An antibody Fv against the bacterial ATP synthase epsilon chain

A lone tryptophan sits on a strand of the bacterial ATP synthase epsilon chain, amid a site built from strands, loops and a helical stretch. The binder was an antibody Fv, with heavy (HC) and light (LC) chains each numbered sequentially. Every structure and outcome here was computed, and none was measured at the bench.

Target sequence: MNLKIFLPSQVLMEEKVSKIVAEGAEGSFGLLPGHIDFTTALVPGLLAIFSTKGQKELLAIDEGVLVKRGPDVWISTRNAVRNTDLGRAKHLVEEQFKTLDEREKMARSATAKLEADIIRRFMELKKNV

Starting design: VH: QVQLQESGGGLVNLGGSMTLSCVASGFTFSDSSMSWVRQTPEKTLELVAAIEEFINYTYYPDTLKGRVTISRDNAKKTLYLQMSSLNFEDTALYYCARSKDSFLIFDYWGQGTTVTVSS VL: DIELTQSPPSLPVSLGDQVSISCRSSQSLLTFGGDNKLHWYLQKPGQSPKLVIYKASNRFSGVPDRFSGSGSGTDFTLKISRVAAEDLGLYFCSQSLQTPPTFGSGTKLEIK

Predicted structure:
């Protein structure tokens, strides 16, 4: 699977991965290369990625959207931290990502636009295929 | 055969605006990431803007943010670059470039269109 | 931004020579997935750049097998085993690990 993670101001990563474990509104879910295409909302939580060589990286990830289309996975989120341990990742999620203030409301608007564009694009491709 | 043809360059006054176009053929345009890359008179290559294939994520270097805009029209198979507040450092040969399998790996380039900023 | 340092800046050659061009990165270009996000382009005189090597060691379609790329992390090399006239021009390395993508300053391969 080809994973791309976008923040509003930068491309955080583009990586080849064998498995993704993410947190959605309905709970944790895993993605393998053969999984059907879909779009889901992400909640503030943990993201685990697995290399084709069996290495694991843990990320703290804020709310966003995940899209799987064939071998490709796109994630759009307002914030994420790479290369973290479980304790630090849980702290970031609970203390920073789940806490809102007025300064973060504007960042949500930019992320919401990107999320809407992703959903619209996915729906268009499903209809044309 | 992949083909990219840029146009819209020329002489422009300091502080002016212009729009560059790139017409694509020989591949499924809507499935490719596209970028504008410029080559300065000193032969230095720089990214100007990029647009991602599926989600249309747009990227601009910090030094160009606010005065350049990349866009695409999939029906016309055309990539655009709008530039404003042009300065002498914008004098360059502007290339349209395609990325097939990985964002920002440029596998095909057009012939370029020259922008010259004068006073 | 990631800086790429190419050496030498100019490389005079005779046809048939074996040559090497170096590119050094200010930080590792090796990804979690095991790819090196370092690429090589050739700009022949009067032409646009063309992709030669991507992800350090993969030849792009139509590139002769006399071209090879090697290296990992911060140090990368492009080798040409038998330089032909069509190999002359300006070589750039580029990284796509971080935005903005950046380019080396170039190595000019020319007859001398």
């Amino acid at each position: 699977m080809n994973l791309k993670i976008f923040l509003p101001s930068q491309v955080l990563m583009e990586e080849k991965v064998s498995k993704i474990v993410a947190e959605g509104a309905e709970g944790s879910f895993g993605l393998l290369p053969g999984h059907i295409d879909f779009t889901t909302a992400l909640v503030p939580g943990l993201l685990a990625i697995f290399s084709t060589k069996g290495q694991k990286e843990l990320l703290a990830i804020d709310e966003g959207v995940l899209v799987k289309r064939g071998p490709d996975v796109w994630i759009s989120t307002r914030n994420a931290v790479r290369n973290t341990d479980l304790g630090r990742a849980k702290h970031l999620v609970e203390e920073q990502f789940k806490t809102l203030d007025e300064r973060e409301k504007m960042a949500r608007s930019a992320t919401a636009k990107l999320e809407a564009d992703i959903i619209r694009r996915f729906m268009e491709l499903k209809k044309n295929v | 055969q992949v083909q990219l043809q840029e146009s819209g360059g020329g002489l422009v006054n300091l502080g002016g605006s212009m729009t560059l176009s790139c017409v694509a053929s020989g591949f499924t345009f809507s499935d490719s990431s596209m970028s504008w890359v410029r080559q300065t008179p000193e032969k230095t290559l720089e990214l100007v803007a990029a647009i991602e294939e599926f989600i249309n994520y747009t990227y601009y270097p910090d030094t160009l943010k606010g005065r350049v805009t990349i866009s695409r029209d999939n029906a016309k198979k055309t990539l655009y670059l709008q530039m404003s507040s042009l300065n002498f450092e914008d004098t360059a040969l502007y290339y349209c470039a395609r990325s097939k399998d990985s964002f920002l790996i440029f596998d095909y380039w057009g012939q370029g269109t020259t922008v010259t900023v004068s006073s | 931004d990631i800086e790429l340092t190419q050496s030498p800046p100019s490389l005079p050659v005779s046809l048939g020579d074996q040559v090497s061009i170096s590119c050094r990165s200010s930080q590792s270009l090796l990804t979690f997935g095991g790819d090196n996000k370092l690429h090589w382009y050739l700009q022949k005189p009067g032409q646009s750049p063309k992709l030669v090597i991507y992800k350090a060691s993969n030849r792009f379609s139509g590139v002769p097998d006399r071209f090879s790329g090697s290296g990992s992390g911060t140090d990368f090399t492009l080798k040409i085993s038998r330089v032909a006239a069509e190999d002359l021009g300006l070589y750039f390395c580029s990284q796509s690990l971080q935005t903005p993508p950046t380019f080396g300053s170039g190595t000019k391969l020319e007859i001398k």

That tryptophan is W74. Binder residues always carry HC or LC below, and unprefixed residues belong to the target. Each trial altered the reference, meaning the best design up to then, which began as the starting design.

Trial 1 made the substitution LC F32W in CDR-L1. The phenylalanine lay against V17, I49, F50, S51, Q55, K56 and E57, and its backbone hydrogen-bonded to E15. Carrying LC F32W, the modelled complex appeared less stable than the reference. No reliable pose emerged, so poor accommodation of the larger ring in this design was only a guess.

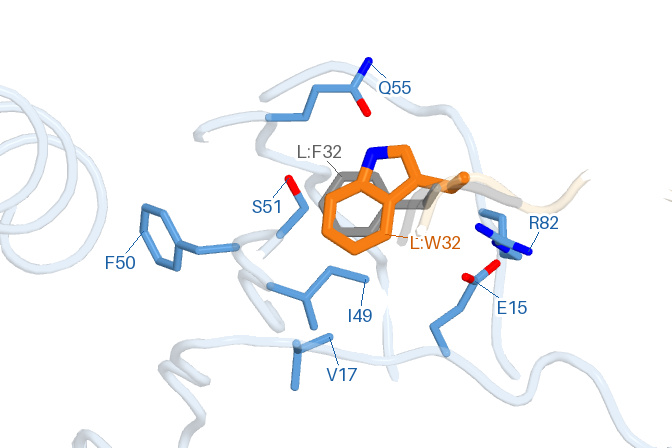
LC F32W near target E15, I49, F50 and Q55, with the old side chain gray, the new one orange and target residues blue. Here and below, any dashes link polar atoms that lie close in one sampled model; the text goes by what most predictions agree on, which may be fewer bonds.

Trial 2 combined LC G33S/D35G in the same loop. The glycine's backbone bonded to E15, while the aspartate only grazed K16. The pair was predicted to make a far looser binder than the reference. The variant could not be placed with confidence, and neither substitution could be blamed individually.

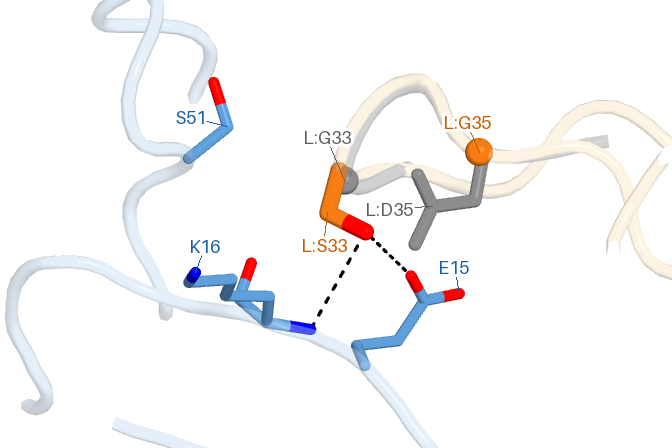
LC G33S/D35G beside target E15, K16 and S51.

Trial 3 tried LC G34A, at a glycine with no lasting target contact. Predicted binding afterwards was reduced. With no dependable pose, contacts offered no explanation. Glycine permits backbone angles that other residues resist, so the loop may have needed that freedom.

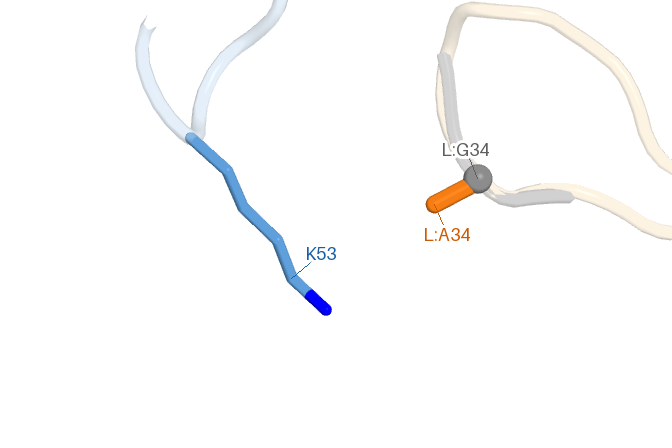
LC G34A near target K53.

Trial 4 moved to CDR-H2 with HC E53Y/Y57I. The glutamate sat near the like-charged D72, and the tyrosine rested on F6 and V11 while hydrogen-bonding to the Q10 backbone. When both were introduced into the reference, computed binding was greatly weakened. The pose was uncertain. Losing a flat ring beside F6 may have outweighed any relief of repulsion, though the new tyrosine could also have been at fault.

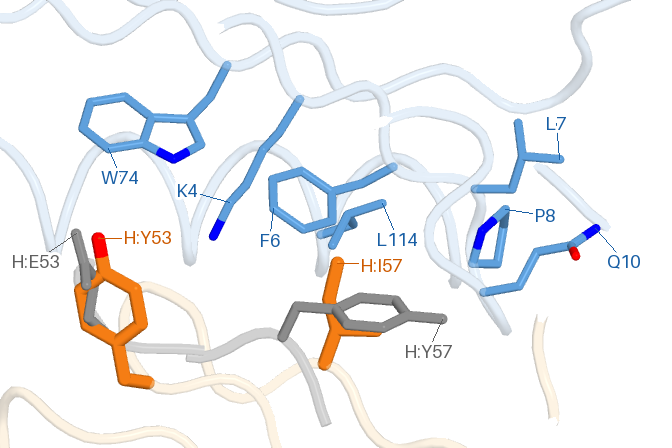
HC E53Y/Y57I with target K4, F6, Q10 and W74.

Trial 5 tested HC Y59I, replacing a CDR-H2 tyrosine that just brushed S9. With it, the modelled complex appeared less stable than the reference. The isoleucine hardly reached V11. HC Y57 gained contact with Q10, but HC F54 lost R69, HC I55 lost W74, and HC S102 lost its hydrogen bond to E14. LC K55 also came near the like-charged K16. The tyrosine may therefore have helped position its neighbours despite touching little itself.

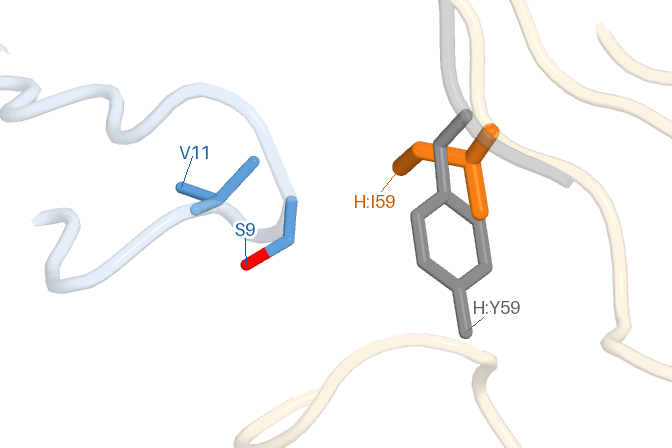
HC Y59I beside target S9 and V11.

Trial 6 paired HC Y57F with LC G33S. The tyrosine contacted F6, V11 and the Q10 backbone, and the glycine offered only its backbone bond to E15. Together they were predicted to make a tighter binder, which became the reference. The phenylalanine lay along F6, S9, Q10 and V11, suggesting that the hydroxyl was dispensable. The serine kept the backbone bond, added a hydrogen bond to E15 and leaned against K16. Meanwhile E14 lost its hydrogen bond with HC S102 and its salt bridge with LC K37. Credit could not be divided, but serine was evidently tolerable here, casting suspicion on LC D35G in trial 2.

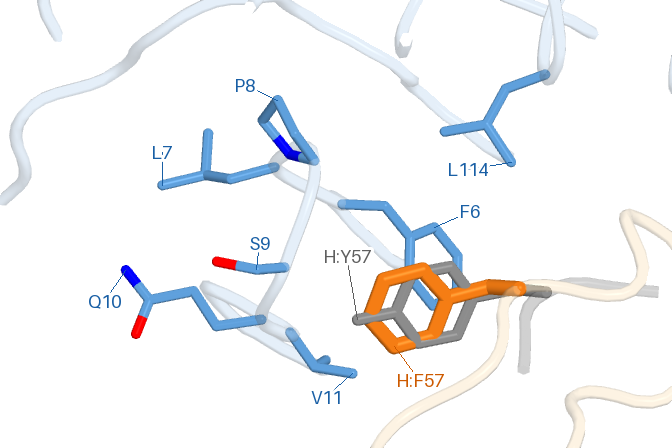
HC Y57F among target F6, S9, Q10 and V11.

Trial 7 made HC S102A in CDR-H3, where the serine now only skimmed E14. Binding, as predicted, was reduced. The alanine was similarly marginal, and LC K37 regained its salt bridge to E14 while HC E53 lost one that it had with K4 in the reference. A hydroxyl may suit this spot beside a carboxylate, though the local contacts did not settle the cause.

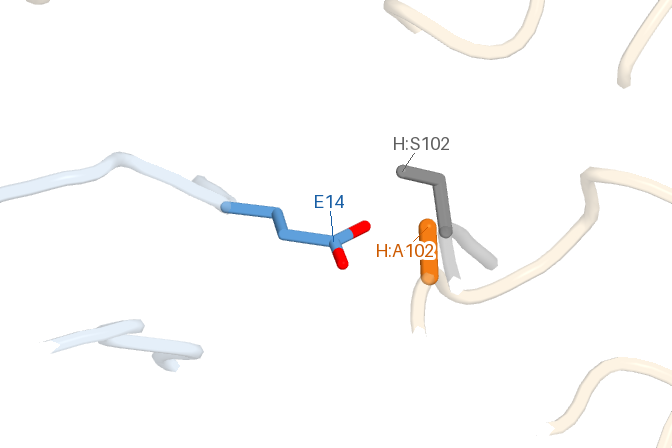
HC S102A next to target E14.

Trial 8 combined HC F57G/F103L with LC S33V. HC F57 covered F6 and S9 through V11, HC F103 touched V11 and bonded to E14 through its backbone, and LC S33 engaged E15 and K16. When these entered the reference, predicted binding fell sharply. No trustworthy pose was found. Removing two rings and a hydroxyl plausibly cost both packing and hydrogen bonding, in unknown proportions.

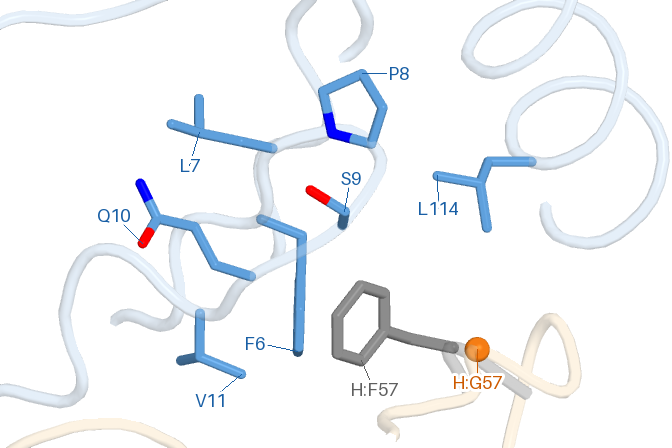
HC F57G near target F6, S9, Q10 and V11, with the variant superimposed on the earlier design's pose.

Trial 9 brought together HC E53D/N56M and LC F32W. The glutamate bridged to K4 but lay close to D72, the asparagine scarcely met R120, and the phenylalanine sat against E15, I49 through S51 and Q55 through E57. Carrying all three, the modelled complex appeared more stable, and this design became the reference.

The shorter aspartate formed a salt bridge with R121 and no longer crowded D72. The methionine stretched across L114, D117 and R121, a helical surface that could suit a long, flexible, nonpolar chain. The tryptophan kept the old contacts and added V17. Elsewhere, the HC D101 backbone bonded to K4, HC S102 recovered E14 and HC F103 reached F6, while HC E52 lost its bridge to K4 and LC K37 its bond to the E14 backbone. Since LC F32W alone had fared worse in trial 1, it either depended on the changed surroundings or was carried by its companions.

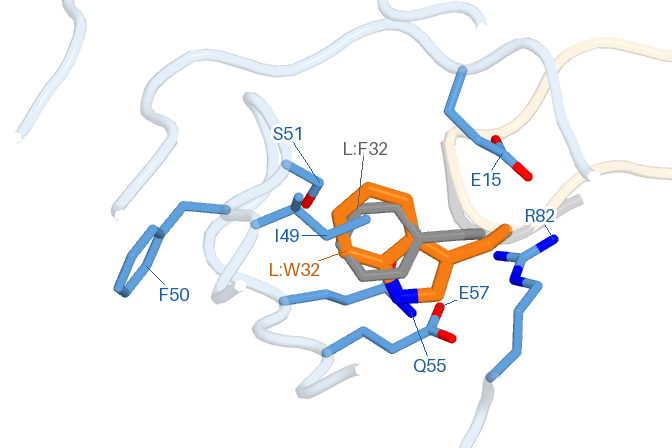
LC F32W against target E15, I49, F50, S51, Q55 and E57.

Trial 10 tried HC D31E/F57M. The aspartate, in CDR-H1, formed a salt bridge with R69, and the phenylalanine still covered F6 and S9 through V11. The pair was expected to make a much looser binder than the reference. Its placement was unresolved. A longer acid may have fitted R69 poorly, or methionine may have been an inadequate stand-in for the ring, in keeping with trials 4 and 8.

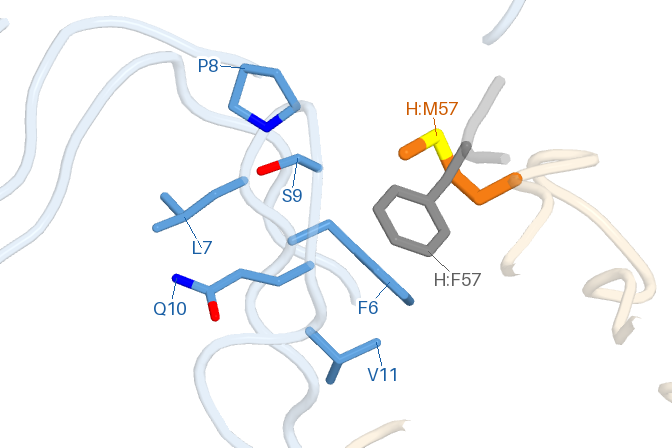
HC F57M near target F6, S9, Q10 and V11.

Trial 11 joined HC I55P to LC T31V/S33E. The isoleucine nestled against F6, W74 and I118, both LC residues hydrogen-bonded to E15, and the serine also bonded to the K16 backbone. Computed binding afterwards was greatly reduced. Without a credible pose, each remained a suspect: proline constrains the backbone, valine lacks threonine's hydroxyl, and glutamate would bring negative charge toward E15.

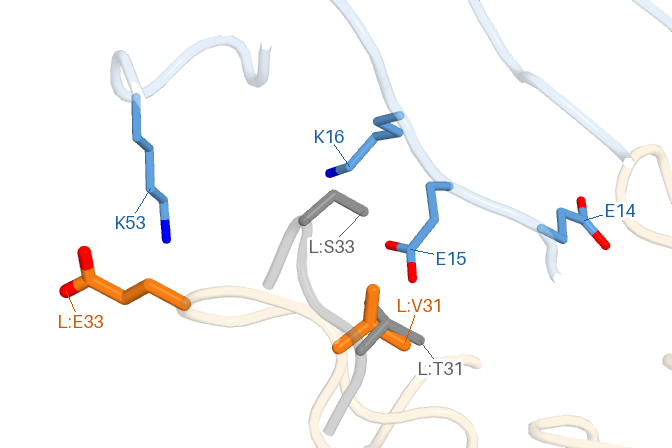
LC T31V/S33E near target E14, E15, K16 and K53, with the variant overlaid on the earlier design's pose.

Trial 12 made HC S30T in CDR-H1, where the serine touched L125. When it was introduced, predicted binding was left essentially unchanged, and the reference was kept. Threonine touched the same leucine, so its extra methyl apparently added little.

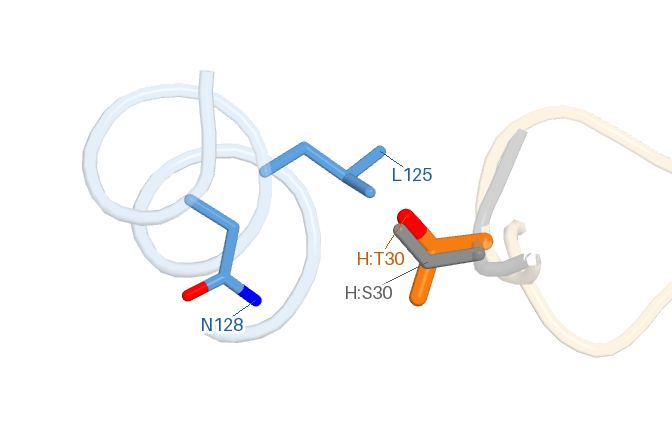
HC S30T beside target L125 and N128.

Trial 13 tested LC G34T/K37R. The glycine and lysine made only glancing contact with K53 and E14, respectively. Carrying both, the modelled complex appeared less stable than the reference. The threonine hydrogen-bonded to K53 and the arginine lay against E14 in a salt bridge, but LC D35 lost its bridge to K16. As with trial 3, replacing this glycine may have strained the loop, although the arginine was never tested alone.

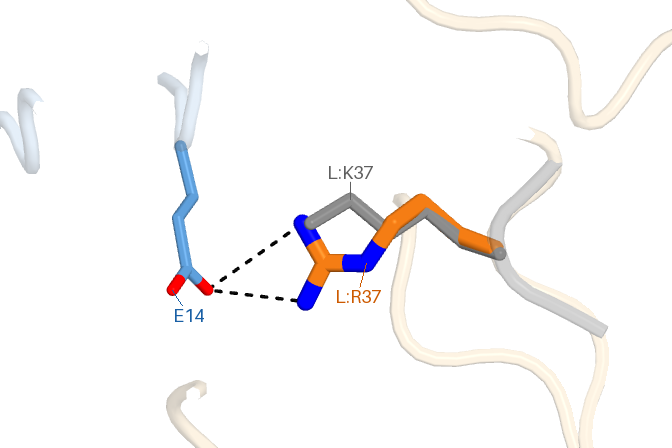
LC K37R beside target E14.

Trial 14 made HC F54M in CDR-H2, where the ring pressed against V67, W74, F122 and L125. It was predicted to make a tighter binder, and it became the reference. Methionine kept V67, W74 and L125 but gave up F122. Nearby, HC E52 gained packing with W74, HC D53 with R121, and HC I55 with S76. The flexible chain may have let the whole loop settle more closely.

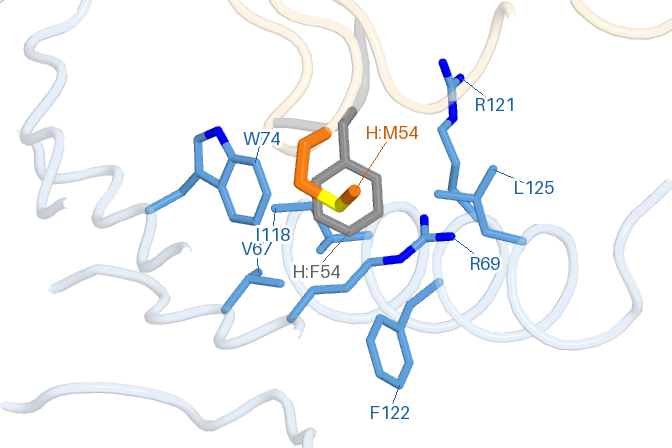
HC F54M among target V67, W74, F122 and L125.

The best design overall thus carried HC E53D/F54M/N56M/Y57F and LC F32W/G33S. Its predicted binding was far better than that of the start, and its interface was modelled with confidence.

Final design: VH: QVQLQESGGGLVNLGGSMTLSCVASGFTFSDSSMSWVRQTPEKTLELVAAIEDMIMFTYYPDTLKGRVTISRDNAKKTLYLQMSSLNFEDTALYYCARSKDSFLIFDYWGQGTTVTVSS VL: DIELTQSPPSLPVSLGDQVSISCRSSQSLLTWSGDNKLHWYLQKPGQSPKLVIYKASNRFSGVPDRFSGSGSGTDFTLKISRVAAEDLGLYFCSQSLQTPPTFGSGTKLEIK

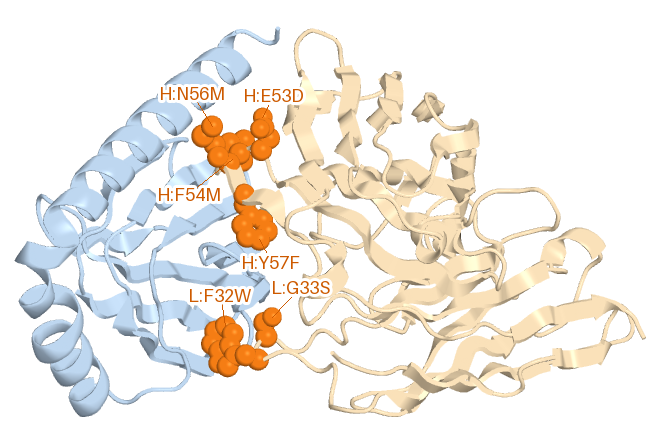
The whole final complex, with the target pale blue, the binder pale orange and side chains that differ from the start shown as orange spheres.

The predictions favored a largely nonpolar CDR-H2 over F6, W74 and the neighbouring helix. That meant methionine at HC 54, the only single substitution to improve on its reference, along with isoleucine at HC 55, methionine at HC 56 and an aromatic ring at HC 57. Around them, HC E52 hydrogen-bonded to W74, and aspartates at HC 31 and HC 53 met R69 and R121.

Along the strand bearing E14 and E15, the models favored small hydroxyl side chains at HC 102, LC 31 and LC 33, with aromatics at HC 103 and LC 32 supplying both packing and backbone hydrogen bonds. Many of these preferences came from grouped substitutions and remain tentative. The predictions argued against removing the rings at HC 57 or HC 59, replacing LC G34, placing an acid near E15, or assuming that a residue with little target contact is free to change.